Engineer: The target is a phage head-tail adaptor from Actinomycetes: MRGRAGIGRYLNRQLEVWRPTQVPDGAGGQSTTLVKQALPVRAKVDQPSPTERMVAAQAGSRHSHDVFLLPRADVRRGDELRGTDDLGHDQVFRVQSVVQPSTPVYSKALVELIQSEGEPDG

The starting antibody Fv has a heavy chain, HC, and a light chain, LC, each numbered sequentially: VH: QVQLVQSGAEVKKPGASVKVSCKASGYYFTIYDIHWVRQAPGQGLEWMGRISVEGGGTKYAPRLQDRVTMTRDTSTSTVYMELSSLRSEDTAVYYCARERLLSGSLAYWGQGTTVTVSS VL: DVVMTQSPLSLPVTLGQPASISCKSSQSLLNQYEANSLNWFQQRPGQSPRRLIYEASKRASGVPDRFSGSGSGTDFTLKISRVEAEDVGVYYCMQNVDGRVTFGQGTRLEIK

This is the structural model for those sequences.
Amino acid sequence: MRGRAGIGRYLNRQLEVWRPTQVPDGAGGQSTTLVKQALPVRAKVDQPSPTERMVAAQAGSRHSHDVFLLPRADVRRGDELRGTDDLGHDQVFRVQSVVQPSTPVYSKALVELIQSEGEPDG
Amino acid sequence: QVQLVQSGAEVKKPGASVKVSCKASGYYFTIYDIHWVRQAPGQGLEWMGRISVEGGGTKYAPRLQDRVTMTRDTSTSTVYMELSSLRSEDTAVYYCARERLLSGSLAYWGQGTTVTVSS
Amino acid sequence: DVVMTQSPLSLPVTLGQPASISCKSSQSLLNQYEANSLNWFQQRPGQSPRRLIYEASKRASGVPDRFSGSGSGTDFTLKISRVEAEDVGVYYCMQNVDGRVTFGQGTRLEIK
């Protein structure tokens, strides 16, 4: 077996997917609430490349991490990805965009870390 | 720094209700579920229920579900537990505790609120 | 409801000696993330419960390494390798597989 490795064996974390959903507020308007999706996603969370970090800084983007996912993972702009790192620290990421290579061997979410607790598993 | 600060001790008569508050700070309030656990004098821990702060959804212990109501106020980062039709066996210390992500572990606890039910 | 059964309920231990507490659940505690949703708590006299172990075997921050957890499925054990005076208190196991929490009855540890 040469030259083929599935992204799955590198996806070493699980993250909950929470999706913004517009709901009636009871007063004739709308409010946004996050709704937990039924299945978590398997993920690998990496620092962005030095080039990506420079581009984000120059554009004023809050892109802080890359989240690699299975090719058909249902992750969308605006979702929150919630889970823990290897040391048990809680992390919450907000998805800014999702990109796929032209050959669909993975999906990549460009995310902002919006909460991290420094104590292992709080 | 994560903190859960509860309201003060209460003395109630049988048949009354009590509403205990739990004010959260040091984290994004809506991300985490809050549980209520009580402990009668000399007894073990009894789970009462939990509230999913984001949507307000609740699960209650079957023994208490007819008498307990949990609510939250996101503008003040506060969760409430109300127990009605109080009986002497409801005399206990009432704790709020924050669930952590994924595992459901109760990592942070409030200081406890003593509720005494006596005639 | 998942029933959690601890043994022993009273545990007198000589200072410096090991201690072991068992917790058995009425059903598997393996959750949807393939982790055992079993926690151990310590409650010292007059204090709120303090988490010691989560996911059956992982030590919480600040917990001394003399505490260890083991087991899977329905059978779990908390061990203290050498009991110190500060370990006096009541120990509870807890499960939260599906958002409904249950506790064991508690094990009261005393220095004899």

How does it sit?

Analyst: All structures and outcomes here are computed, with no experiment behind them. HC I31, L101 and L102 lie against target strands around R82 and G83, while HC R98 and R100 form salt bridges with target D90. HC E54 reaches target L34, and LC Y33 meets target Q14, E16 and P40. LC R51 and S61 contact the target's acidic tail.

Engineer: What happens with HC Y28->D and LC Y33->P?

Analyst: Predicted affinity is far lower than at the start. The backbone of HC Y28 hydrogen-bonds to target Q115, while LC Y33 bonds to target E16 and rests against Q14 and P40. The mutant has no reliable placement. Proline removes the aromatic ring and aspartate adds charge near an acidic region, so either could be responsible.

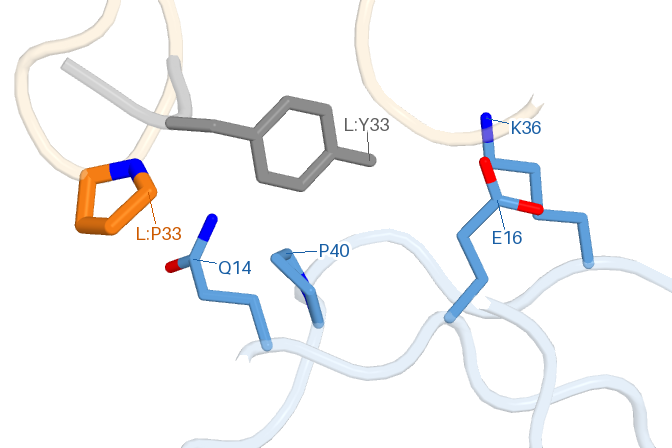
LC Y33->P, with the old side chain gray, the new one orange, and target Q14, E16, K36 and P40 blue. In every panel, a dashed line is a polar contact in that particular model; the description keeps to bonds found in a majority of the models.

Engineer: And HC Y108->I?

Analyst: It is less likely to bind than the start, by the model. The tyrosine only grazes target E117 and E119, and the mutant's position is uncertain, so the contacts leave this unexplained.

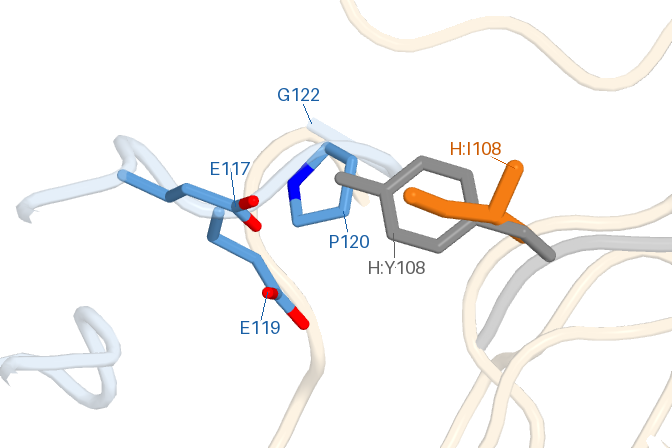
HC Y108->I beside target E117, E119, P120 and G122.

Engineer: What about HC V53->P with HC E54->D?

Analyst: The calculation disfavors the pair, so the start stays. HC V53 makes no lasting contact, whereas HC E54 lies against target L34 and hydrogen-bonds to its backbone. The mutant has no dependable structure, and this pair alone cannot separate the two effects.

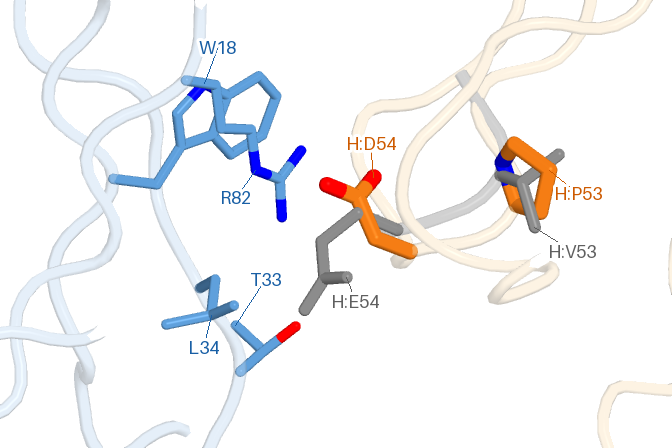
HC E54->D and V53->P with target W18, T33, L34 and R82.

Engineer: How do HC I31->V and HC G55->N fare?

Analyst: Predicted affinity is higher, making this the best design so far. Valine keeps isoleucine's contacts with target R82 and V92 but not Q115. Asparagine brushes target T33 and L34, where glycine skims only T33. Elsewhere, LC Y54 gains a hydrogen bond to target E119. Neither replacement can be credited alone.

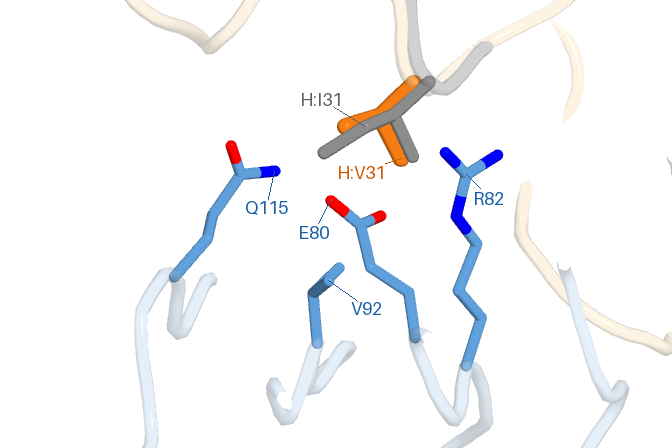
HC I31->V among target E80, R82, V92 and Q115.

Engineer: On that background, what does HC Y28->H do?

Analyst: It is favored by the calculation and carried forward. In this background, both residues hydrogen-bond to target Q115 and the backbone of I114. The smaller histidine still leans on Q115 but gives up the packing against I114. These contacts don't explain the gain.

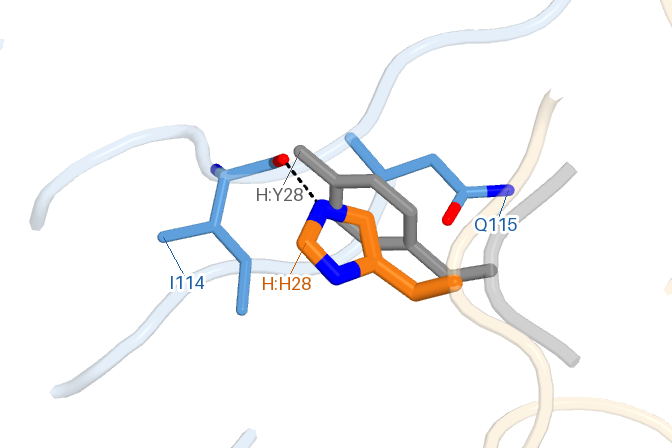
HC Y28->H next to target I114 and Q115.

Engineer: And HC V53->P by itself?

Analyst: Predicted affinity is essentially unchanged, so valine stays. Neither residue holds a contact with the target, which may be why the loop tolerates either.

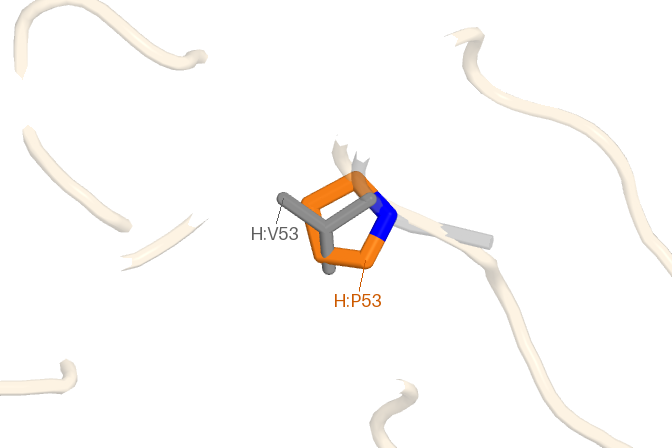
HC V53->P, with no target residue near enough to draw.

Engineer: What about HC E54->D by itself?

Analyst: By the model, that mutant is far less likely to bind than the best design so far. Aspartate keeps the hydrogen bonds to target T33 and the L34 backbone but loses the packing against L34. Bonds from HC Y32 to target Q115 and LC S61 to target D121 also disappear. Since the charge is the same, glutamate's extra methylene probably matters for reach and fit.

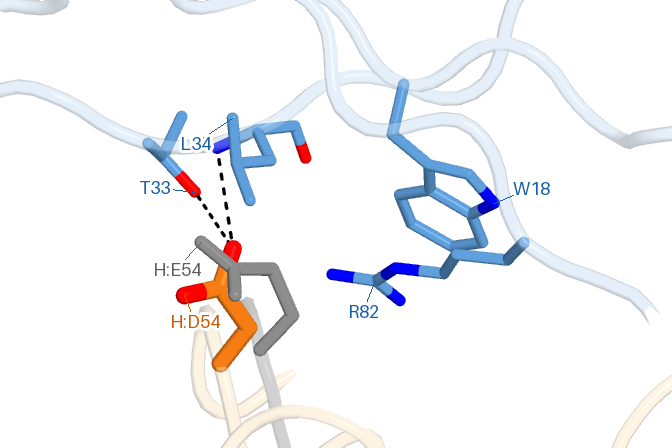
HC E54->D near target W18, T33, L34 and R82.

Engineer: What comes of HC A107->D?

Analyst: It is strongly disfavored by the calculation. Alanine lightly touches target P120, while aspartate brings a negative charge close to target E117. HC R100 loses salt bridges to target E117 and E119, and hydrogen bonds shift elsewhere. Repulsion from the acidic tail is a likely cause.

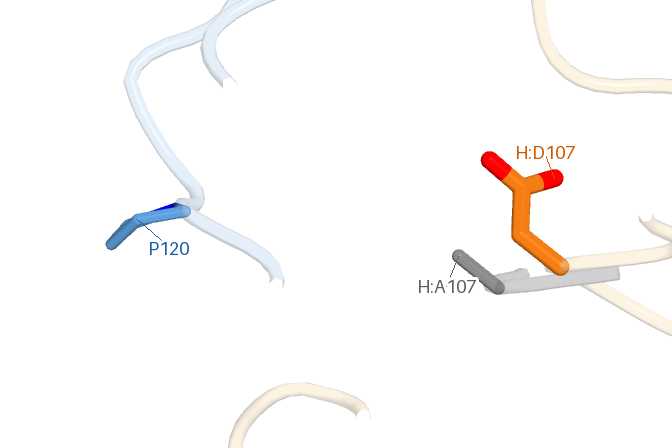
HC A107->D beside target P120.

Engineer: Suppose we combine HC V53->P, LC E34->G and LC S61->K?

Analyst: That mutant is more likely to bind, by the model, and becomes the best design so far. Lysine keeps serine's backbone bond with target G122 and packing against E119, and turns the hydrogen bond to D121 into a salt bridge with added packing. The other two positions make no stable contact before or after, and HC Y32 loses its bond to target Q115. Charge pairing plausibly helps, but the lysine's effect isn't isolated.

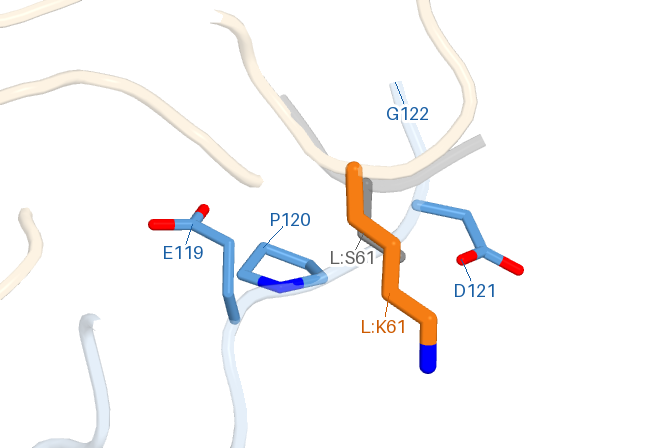
LC S61->K alongside target E119, P120, D121 and G122.

Engineer: How does HC L101->I compare?

Analyst: Predicted affinity is much lower. Both isomers sit against target R82, G83 and D90, but isoleucine loses the backbone hydrogen bond to D90. HC R100 and Y108 lose contacts too. Branching next to the backbone may distort this part of the loop.

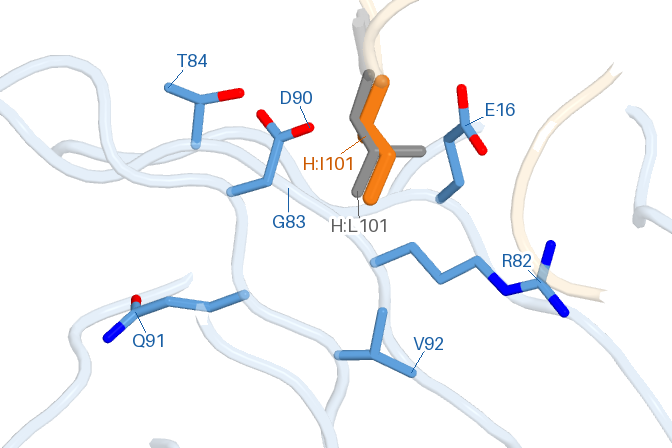
HC L101->I with target residues including R82, G83 and D90.

Engineer: And HC L101->Y with LC K61->S?

Analyst: The calculation heavily disfavors them, and gives no trustworthy arrangement. Tyrosine may be too bulky for leucine's place against target R82, G83 and D90, and serine cannot form lysine's salt bridge with target D121. Their shares of the loss are unknown.

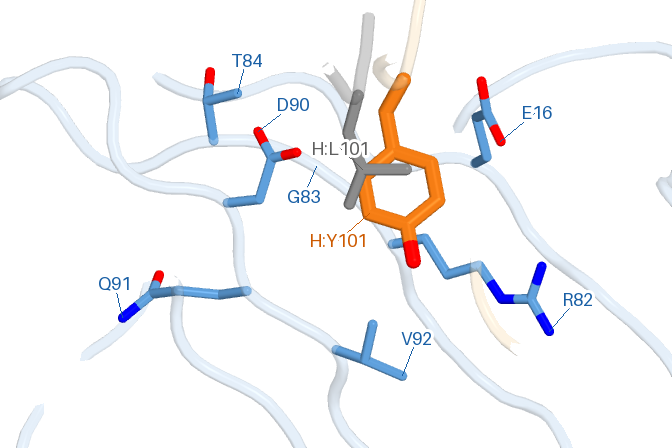
HC L101->Y facing target residues including R82, G83, T84 and D90.

Engineer: What of HC H28->E, V31->Y and Y108->K together?

Analyst: This mutant is much less likely to bind, by the model. Beforehand, HC H28 contacts target Q115, HC V31 meets target R82 and V92, and HC Y108 bonds to target E117 and lies against P120. The mutant cannot be placed with confidence. Crowding at HC 31, added negative charge at HC 28 or loss of the HC 108 ring could each contribute.

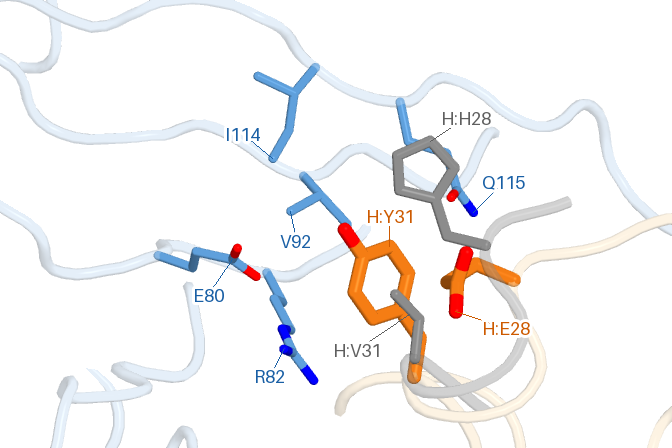
HC V31->Y and H28->E with target E80, R82, V92, I114 and Q115.

Engineer: How about HC L102->D?

Analyst: Predicted affinity is lower, so leucine stays. It rests against target E16 and G83. Aspartate instead packs against and hydrogen-bonds to target T84, but puts its charge near E16. Repulsion and lost nonpolar contact seem to outweigh the new bonds.

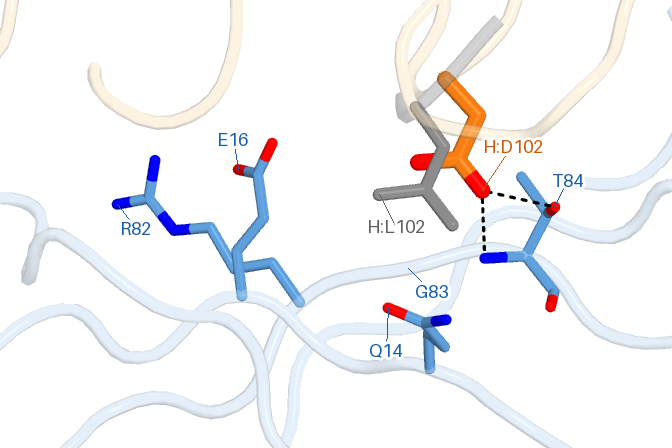
HC L102->D amid target Q14, E16, R82, G83 and T84.

Engineer: And HC Y27->I, HC R100->H and LC Y54->H?

Analyst: The combination is strongly disfavored by the calculation. HC Y27 only skims target Q115 and E117, but HC R100 forms salt bridges with target D90 and E117 and bonds to nearby backbone. LC Y54 bonds to target E119. The mutant's placement is unresolved. Histidine, shorter and mostly neutral, probably cannot stand in for arginine, though the other replacements may contribute.

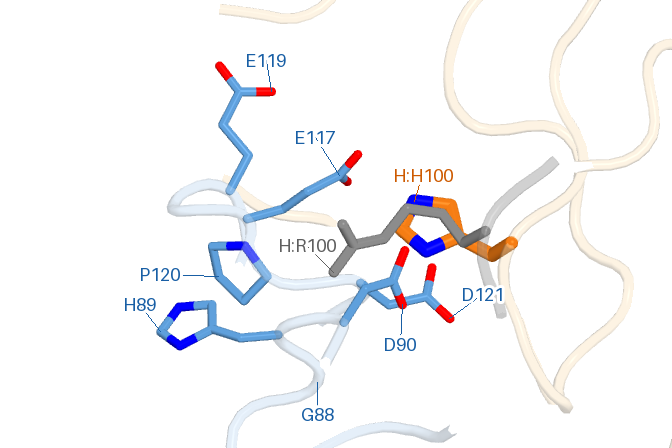
HC R100->H near target residues including G88, D90, E117 and P120.

Engineer: Which design is best overall?

Analyst: The one carrying HC Y28->H, I31->V, V53->P and G55->N, with LC E34->G and S61->K. Its predicted affinity is far higher than the start's, and its modelled interface is moderately confident. Its sequence is: VH: QVQLVQSGAEVKKPGASVKVSCKASGYHFTVYDIHWVRQAPGQGLEWMGRISPENGGTKYAPRLQDRVTMTRDTSTSTVYMELSSLRSEDTAVYYCARERLLSGSLAYWGQGTTVTVSS VL: DVVMTQSPLSLPVTLGQPASISCKSSQSLLNQYGANSLNWFQQRPGQSPRRLIYEASKRAKGVPDRFSGSGSGTDFTLKISRVEAEDVGVYYCMQNVDGRVTFGQGTRLEIK

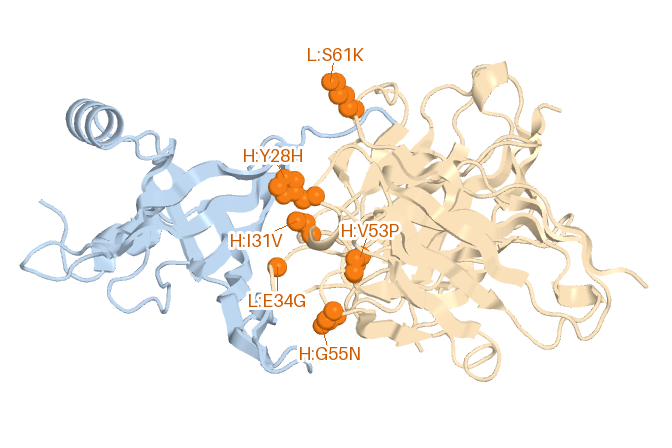
The final complex, with the target pale blue, the binder pale orange, and side chains that differ from the start as orange spheres.

Engineer: What does this target want from a binder?

Analyst: The predictions favor positive charge facing its acidic residues: HC R98 and R100 around target D90 and E117, LC R51 at target E119, and LC K61 at target D121. Tyrosines at HC 32 and 108 and LC 33 and 54 add packing and hydrogen bonds to target acids. Along the target's strands, the favored residues are leucine at HC 101 and 102, glutamate at HC 54 and histidine at HC 28, with valine fitting at HC 31. The predictions argue against aspartate at HC 102 or 107, shortening HC E54, and isoleucine at HC 101 or 108.